A nanobody against an SOS response-associated peptidase family protein from Traorella

The site on this target poses a mixed chemical problem. It is built largely from loops, where hydrophobic side chains lie among charged ones and exposed backbone groups. A binder has to cover the nonpolar patches without leaving polar neighbours stripped of water and short of partners. All structures and changes in binding described here are computational predictions, not experimental observations.

Target sequence: MCGRFFIRLDDSEIARKIKESLKGTQSFEYATNEVFPSQKAIVLILKDDEIMADVKKWGISARSLLINARIETLQERITYKRILHHRCAIIANGFYEWNHKKKIYITKVNEPYIYFAGLYNENNEFVILTGESENQMKQIHSRTPIIMNYQGMIDYLHFKDMPSVDNENLHFKLCE

Starting nanobody (VHH): EVQLVESGGGLVQAGGSLRLSCVASGITIEDAILAWYRQPPGNERDWVATIYKERTRYADSVKGRFTVSRDNAKNTLYLQMNSLEPEDTATYYCWDQFRRIWGQGTLVTVSS

Predicted complex (target, then binder):
């Protein structure tokens, strides 16, 4: 279960576009560096055929706080099947998992940003989509966020495609 | 077993129309996100249109000419193709995005 990610926007063109898009919003505060469940975070959404940055809360309030949604059963769950068309992408540098109580930071090699596939509701709350881990990620945790590169994020938000699990070229760093 | 079966392809002259069908079995399409893709000869598959409930999205190349729809009672997805052009020649596939299930395809050939 993905329950922690890291995001720090740099001076790259992508980061500048996101910062500029956020200026057009009603000045929302959002978490940076380590992002926890229930915090507000940067998301990308499609609005009027343009991809725009917004701020939404991580976690859909139900009986408990739902922070992830399993892609395998998404269309069968009452909470998620009503919002399958409310797609968002969560920009991150990487994410964290715990393996035998050790905190591990996980990134894509040579990709300063990755994008998680997500869904949001009418209350500006989002969940991160997850799937079964593959390759080396299996040794860390049984579930993985659905990770996209930039073009995959574009295709997802435009309803062109639904990405599958992509655990290729991951780098694992033990945190102290 | 889950299956998507396309039909309705054929040879048509430029300016003509065709309606493609995709019959689903083993799933209920009412809540699915369904898409049409096409693969021109010797090329990769291209997205054509997506439907979920009453919401639709179209590729720029087909907007205004193609209409995606469905009949939940028949568990069938449709693609109405009007004003066909030679560049619309392709094998057309239906696709369930979340289940990641392809149909086997139906060939459309548009002659000048």
């Amino acid at each position: 279960m993905c329950g922690r990610f890291f995001i720090r926007l740099d001076d790259s063109e992508i980061a500048r576009k996101i910062k500029e898009s956020l200026k057009g919003t009603q000045s929302f505060e959002y978490a940076t560096n380590e992002v926890f469940p229930s915090q507000k975070a940067i998301v990308l959404i499609l609005k009027d055929d343009e991809i725009m940055a917004d701020v939404k809360k991580w976690g859909i309030s139900a009986r408990s706080l739902l922070i992830n949604a399993r892609i395998e059963t998404l269309q069968e769950r009452i909470t998620y099947k009503r919002i399958l068309h409310h797609r968002c992408a969560i920009i991150a540098n990487g994410f964290y998992e715990w393996n035998h109580k050790k905190k591990i930071y996980i990134t894509k090699v040579n990709e300063p940003y990755i994008y998680f596939a997500g869904l949001y509701n009418e209350n500006n709350e989002f969940v991160i989509l997850t799937g079964e881990s593959e390759n080396q990620m299996k040794q860390i945790h049984s579930r993985t966020p659905i990770i996209m590169n930039y073009q995959g994020m574009i295709d997802y938000l435009h309803f062109k495609d639904m990405p599958s699990v992509d655990n290729e070229n991951l780098h694992f760093k033990l945190c102290e | 077993e889950v299956q998507l079966v396309e039909s309705g392809g054929g040879l048509v002259q430029a300016g003509g129309s065709l309606r493609l069908s995709c019959v689903a079995s083993g799933i209920t399409i009412e809540d699915a996100i369904l898409a049409w893709y096409r693969q021109p000869p010797g090329n990769e598959r291209d997205w054509v249109a997506t439907i979920y409930k009453e919401r639709t999205r179209y590729a720029d190349s087909v907007k205004g000419r193609f209409t995606v729809s469905r009949d939940n009672a028949k568990n069938t997805l449709y693609l109405q193709m009007n004003s066909l052009e030679p560049e619309d020649t392709a094998t057309y596939y239906c696709w369930d995005q979340f289940r990641r299930i392809w149909g086997q395809g139906t060939l459309v050939t548009v002659s000048s």

Numbering is sequential along each chain, not by an antibody scheme. Each candidate is made from and compared with the reference, the best design so far. Replacements are always in the binder.

1. Asp31Met, in CDR1, gives a large predicted loss. In the reference, Asp31 forms a salt bridge with target Lys81, which a neutral thioether cannot reproduce. The candidate has no reliable modelled placement, so the missing charge pair is only a possible cause.

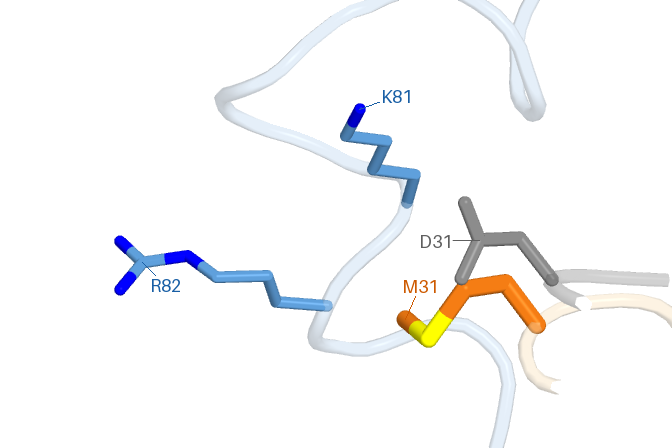
Asp31Met near target Lys81 and Arg82, with the old side chain gray, the new one orange and target residues blue. Dashes in these pictures mark polar contacts in a single prediction; only those that persist from model to model count as bonds in the text.

2. Tyr52His in CDR2 and Gln97Phe in CDR3 together bring a large predicted loss. Tyr52 rests against target His85, while Gln97 lies against target Asp161 and hydrogen-bonds to Arg87 and the Phe159 backbone. A phenyl ring cannot make those bonds, but with no dependable pose and two changes, this candidate alone cannot assign the blame.

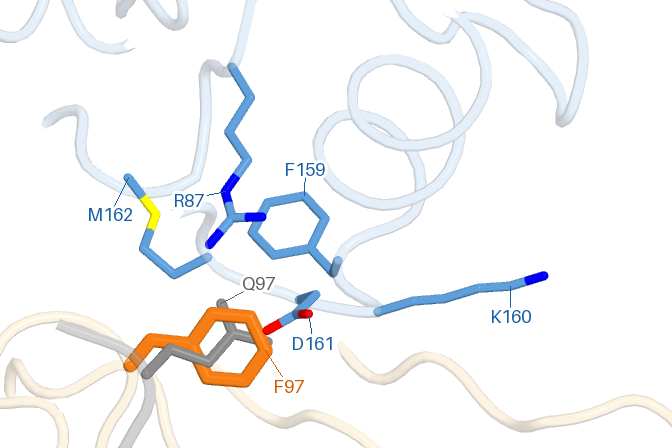
Gln97Phe with target Arg87 and the stretch from Phe159 to Met162.

3. With Asp31Ser, the predicted loss is large, and the complex cannot be modelled with confidence. Serine is small and polar, yet like methionine it has no charge to offer target Lys81. Similar results from such different side chains suggest that the carboxylate matters in this reference.

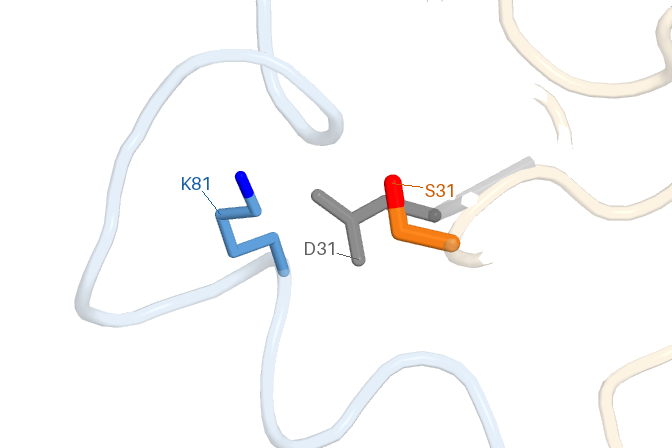
Asp31Ser beside target Lys81.

4. Thr50Leu in CDR2, combined with Phe98Tyr in CDR3, yields a predicted loss. Leu50 still touches target Phe159 but lacks threonine's hydrogen bond to its backbone. Tyr98 keeps the phenylalanine's contacts with target Leu74, Gln75, Leu84 and Met162, loses Ile71, and adds hydrogen bonds to Arg87 and the Leu84 backbone. Either the lost bond or a hydroxyl in a largely nonpolar patch could be responsible.

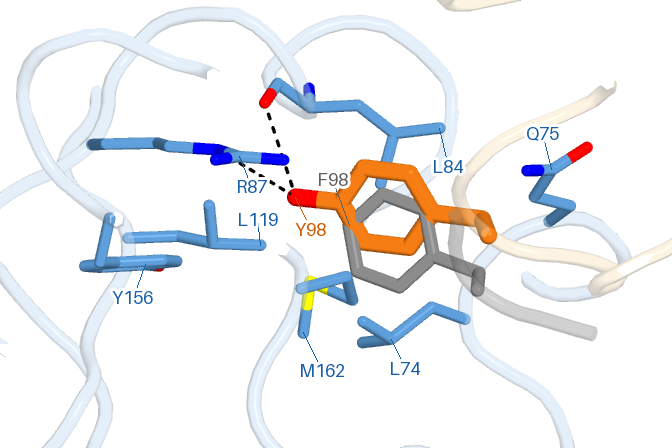
Phe98Tyr among target residues including Leu74, Gln75, Leu84, Arg87 and Met162.

5. A predicted loss follows from pairing Gln97Tyr with Arg100Val, both in CDR3. In the reference, Arg100 hydrogen-bonds to the target's Met162 backbone and touches Ser164. The candidate adopts a different pose, with Val100 against target His85 and Phe159. Tyr97 now meets target Leu74 and Leu84, bonding to the Leu84 backbone and, through its own backbone, to Arg87. The original polar contacts may help hold the loop in register.

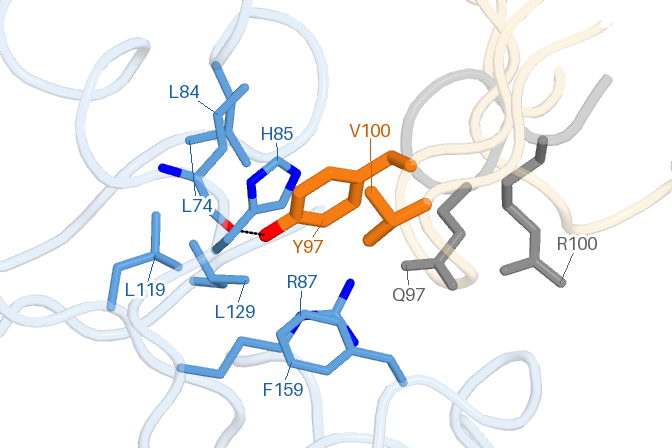
Gln97Tyr and Arg100Val with target residues including Leu74, Leu84, His85, Arg87 and Phe159.

6. Arg100Thr alone produces a large predicted loss, and no trustworthy pose emerges. Threonine can donate a hydrogen bond, but it is probably too short to reach the target's Met162 backbone as arginine does. It also removes a positive charge near target Asp161.

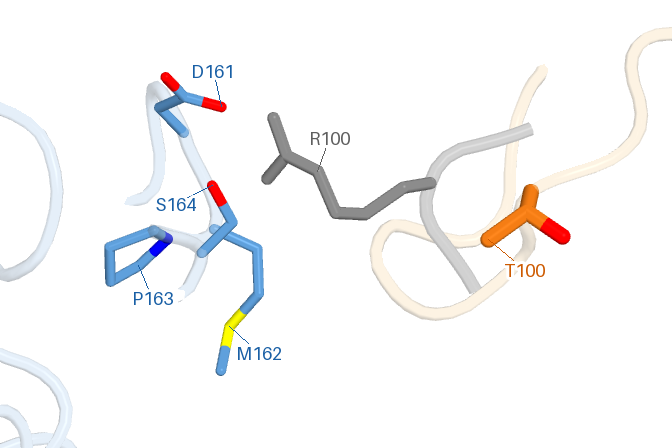
Arg100Thr alongside target Asp161, Met162, Pro163 and Ser164.

7. Ala32Asp, in CDR1, leaves predicted binding essentially unchanged. Both side chains only graze target Gln75, so the added charge has no close partner. Elsewhere, binder Arg57 picks up a hydrogen bond to the target's His158 backbone, and binder Thr50 stops resting on target Phe159. The starting design remains the reference.

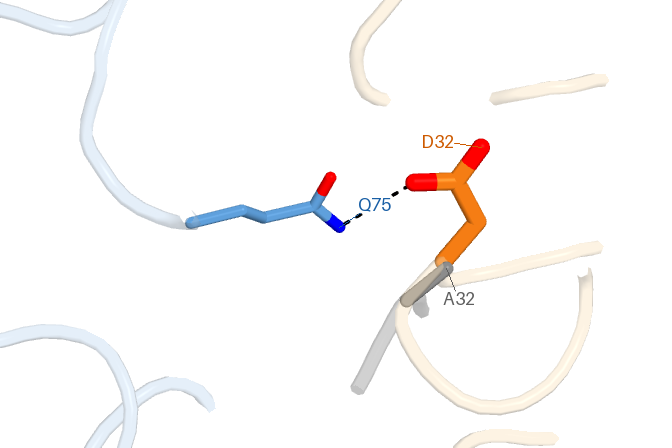
Ala32Asp near target Gln75.

8. For Gln97Asp with Phe98Ser, the model predicts a large loss and finds no convincing placement. Aspartate lacks glutamine's hydrogen-bond donor and would bring negative charge near target Asp161. Serine offers little to the hydrophobic patch that phenylalanine covers, including target Leu74 and Met162. Both explanations are plausible, and the candidate does not separate them.

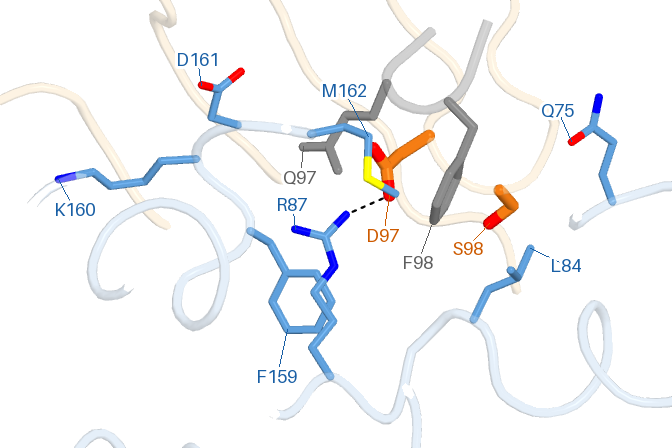
Gln97Asp and Phe98Ser with target Gln75, Leu84, Arg87 and Phe159 through Met162.

9. Arg100Tyr results in a predicted loss. The pose shifts, and the ring settles against target Leu84, His85 and Phe159, in place of arginine's contacts with Met162 and Ser164. Valine also lay by His85 and Phe159 in a changed pose, which suggests that nonpolar contact there is a poor trade for the original arrangement.

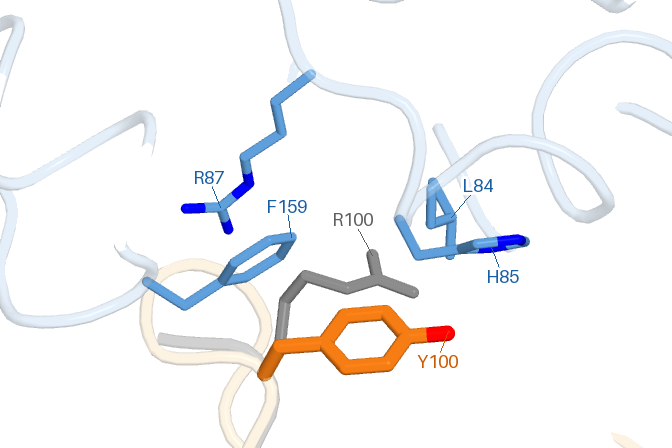
Arg100Tyr with target Leu84, His85, Arg87 and Phe159, the old binder superposed on the new pose.

10. Tyr52His by itself gives a predicted gain. Where tyrosine lay against target His85, the smaller ring contacts Leu84, and binder framework Lys63 gains a salt bridge with target Asp49. A more compact side chain may let the binder seat better. The result also points to Gln97Phe as the likely problem in candidate 2. The design carrying His52 becomes the reference.

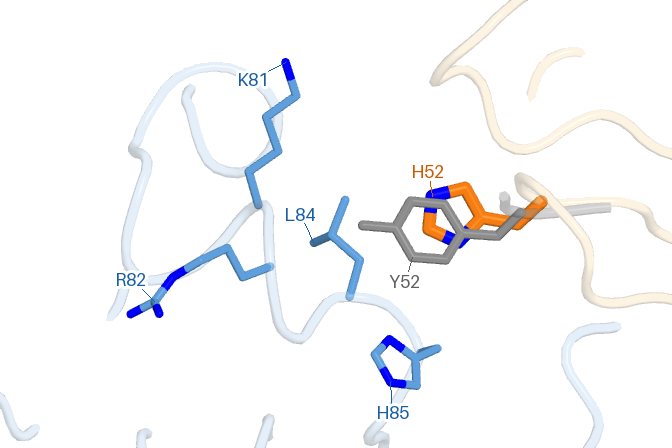
Tyr52His among target Lys81, Arg82, Leu84 and His85.

11. Arg57Ser, in CDR2, incurs a large predicted loss. In the current reference, Arg57 forms a salt bridge with target Asp49, hydrogen-bonds to both the side chain and backbone of His158, and lies against Phe159. Serine only brushes the latter two. Binder Arg55 also loses its packing against target His85, and binder Arg100 its salt bridge to Asp161, although binder Gln97 gains contact with Met162. Arginine's reach and charge appear to anchor this side of the interface.

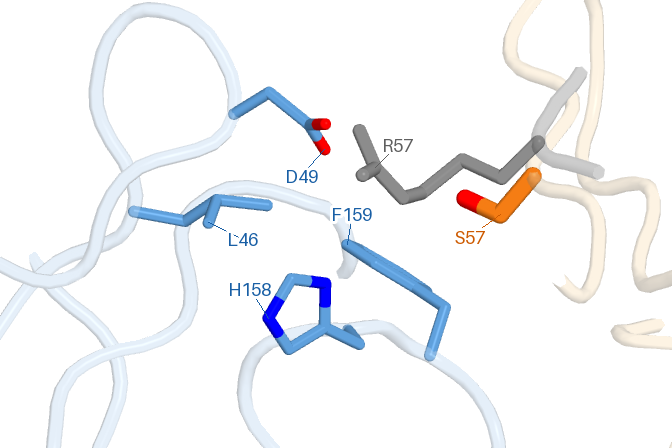
Arg57Ser with target Leu46, Asp49, His158 and Phe159.

12. The CDR1 replacement Ile33Leu causes a large predicted loss, with no reliable pose. Ile33 touches target Leu84 and Phe159 in the starting design, but in this reference it only skims Arg87, so the contacts do not explain the result. Its branching close to the backbone may help shape the binding surface.

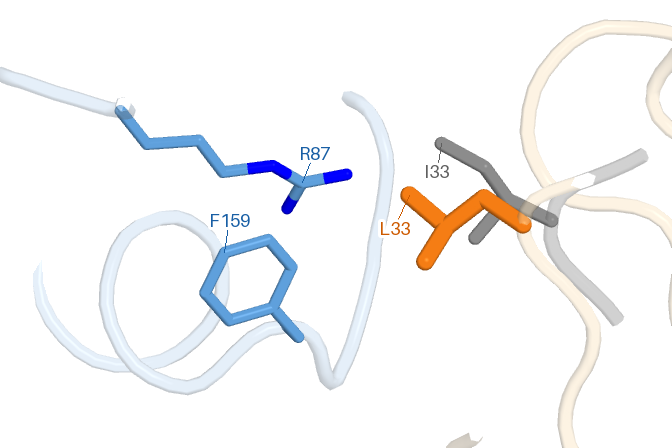
Ile33Leu near target Arg87 and Phe159.

13. Arg55Lys, in CDR2, registers a predicted loss. Lysine still lies against target His85 but does not make arginine's hydrogen bond to it, and a new contact between binder Arg57 and target Leu46 is not enough to compensate. Since the charge is conserved, the geometry of the flat guanidinium group probably matters.

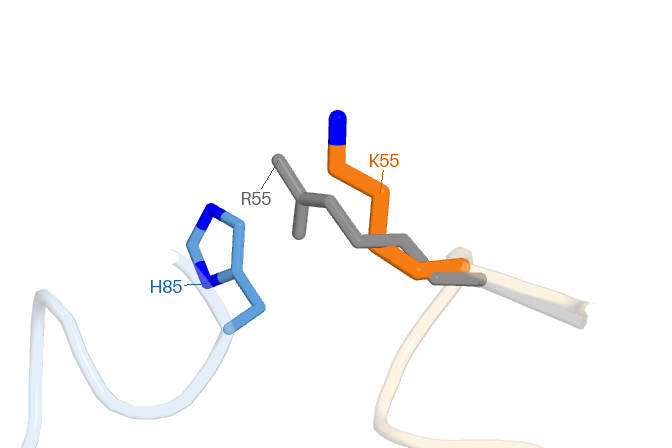
Arg55Lys beside target His85.

14. From Arg100Asn comes a large predicted loss, and the binder's placement is uncertain. In this reference, Arg100 pairs with target Asp161 as well as bonding to the Met162 backbone. Asparagine is polar but short and neutral. Taken with valine, threonine and tyrosine, it suggests a need for length and positive charge together.

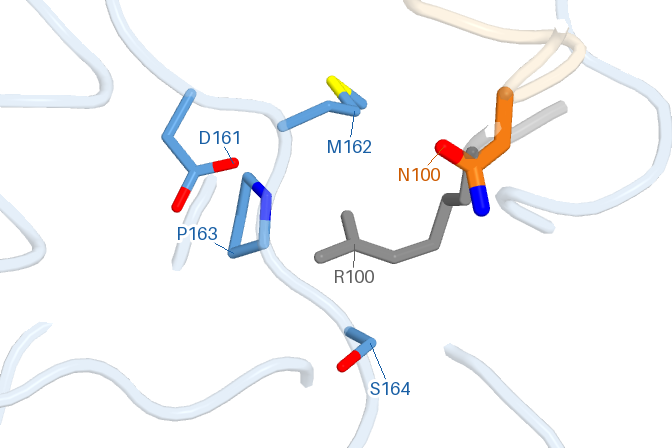
Arg100Asn with the target segment from Asp161 to Ser164.

15. Arg99Phe, in CDR3, leads to a large predicted loss and leaves no credible pose. Arg99 makes only glancing contact with target Gln75 in this reference, so direct contacts say little about why. A hydrophobic ring may be ill suited to a position that probably remains partly in water.

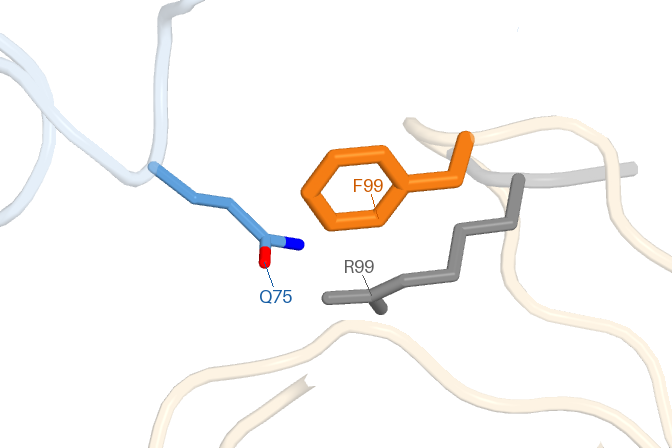
Arg99Phe near target Gln75.

16. Phe98Leu earns a predicted gain. Phenylalanine contacts target Leu74, Gln75, Leu84 and Met162, whereas leucine retains only Gln75 and Met162, so added contact cannot be the reason. Perhaps the smaller side chain, still hydrophobic, lets the neighbouring polar residues settle more comfortably. Leu98 joins His52 in the reference.

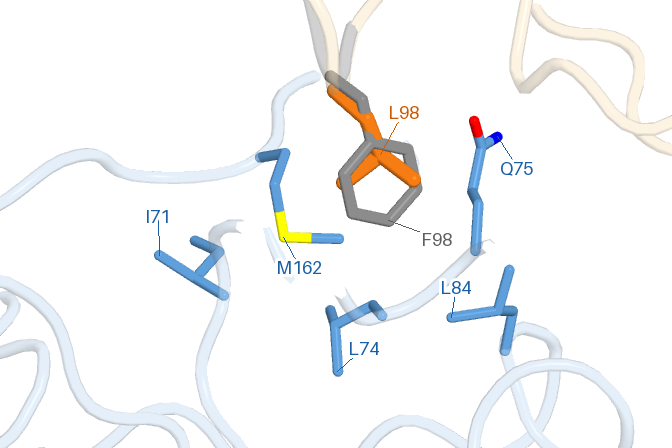
Phe98Leu among target Ile71, Leu74, Gln75, Leu84 and Met162.

17. Gln97Tyr together with Arg99Ala shows a large predicted loss, without a dependable pose. Here Gln97 hydrogen-bonds to target Arg87 and the backbones of Phe159 and Lys160, while Arg99 bonds to Gln75. Neither new side chain is likely to reproduce these bonds. Every candidate that replaces Gln97 has so far lost ground, though always with a second change.

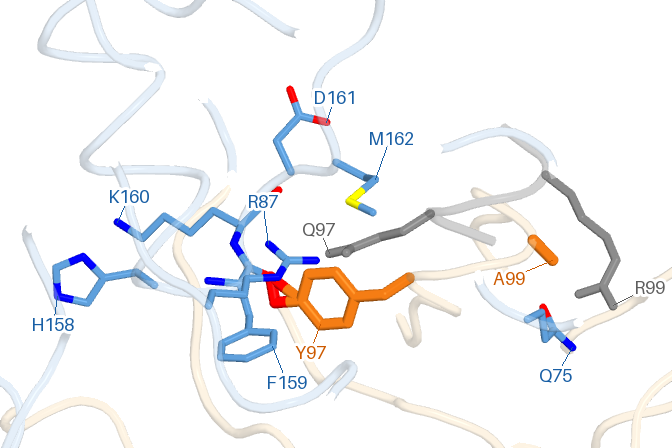
Gln97Tyr and Arg99Ala with target Gln75, Arg87 and His158 through Met162.

18. Lys53Leu in CDR2 and Arg99Lys in CDR3 jointly deliver a predicted gain. Lys53 has no persistent target contact, whereas Leu53 lies against target Arg82, perhaps helped by the removal of a like charge. Lys99 keeps its positive charge but gives up the hydrogen bond to target Gln75. Binder His52 gains contact with Arg82 and a bond to the Lys81 backbone, and binder Ile33 meets Phe159. Binder Asp31 loses its contact and salt bridge with Lys81, so that pairing is not always required. Neither replacement can be credited alone, and both are carried forward.

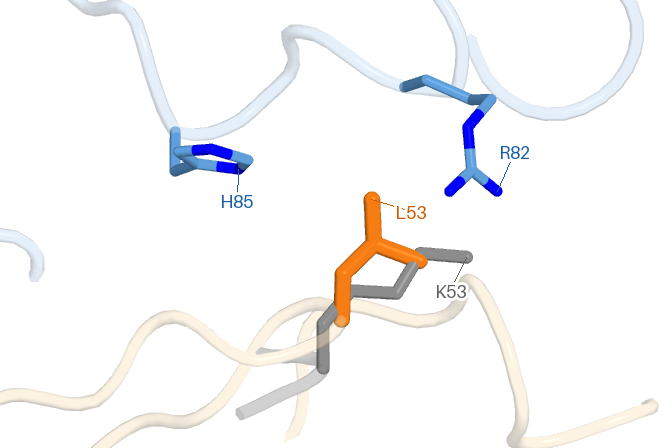
Lys53Leu beside target Arg82 and His85.

The best design overall is candidate 18, carrying Tyr52His, Lys53Leu, Phe98Leu and Arg99Lys. It shows a large predicted gain over the start, and its interface is modelled with confidence.

Final sequence: EVQLVESGGGLVQAGGSLRLSCVASGITIEDAILAWYRQPPGNERDWVATIHLERTRYADSVKGRFTVSRDNAKNTLYLQMNSLEPEDTATYYCWDQLKRIWGQGTLVTVSS

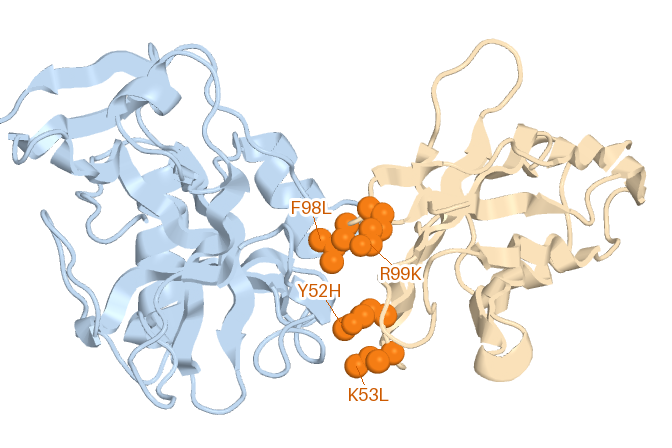
The final complex, with the target pale blue, the binder pale orange and side chains that differ from the start as orange spheres.

The predictions favor a binder that grips the target's His158 to Met162 stretch through hydrogen bonds, many to its backbone. Binder Tyr37, Thr50, Arg57, Trp95, Gln97 and Arg100 supply them, although Tyr37 and Trp95 are untested, and Thr50 and Gln97 are varied only in pairs. Long, positive side chains are favored at binder positions 57 and 100, with Arg57 and Lys63 meeting target Asp49. Arginine is also preferred to lysine at 55, beside target His85.

For packing, the predictions favor moderate size and a particular shape: isoleucine at binder position 33 against target Leu84 and Phe159, histidine at 52 beside Arg82, Leu84 and His85, and leucine at 98 against Leu74, Gln75 and Met162. Leucine at 53 and a retained positive charge at 99 are supported as a pair. The changes to avoid, on these predictions, are shortening or neutralizing the anchoring arginines, putting aromatic rings at 97, 99 or 100, and removing the Asp31 charge while it pairs with target Lys81.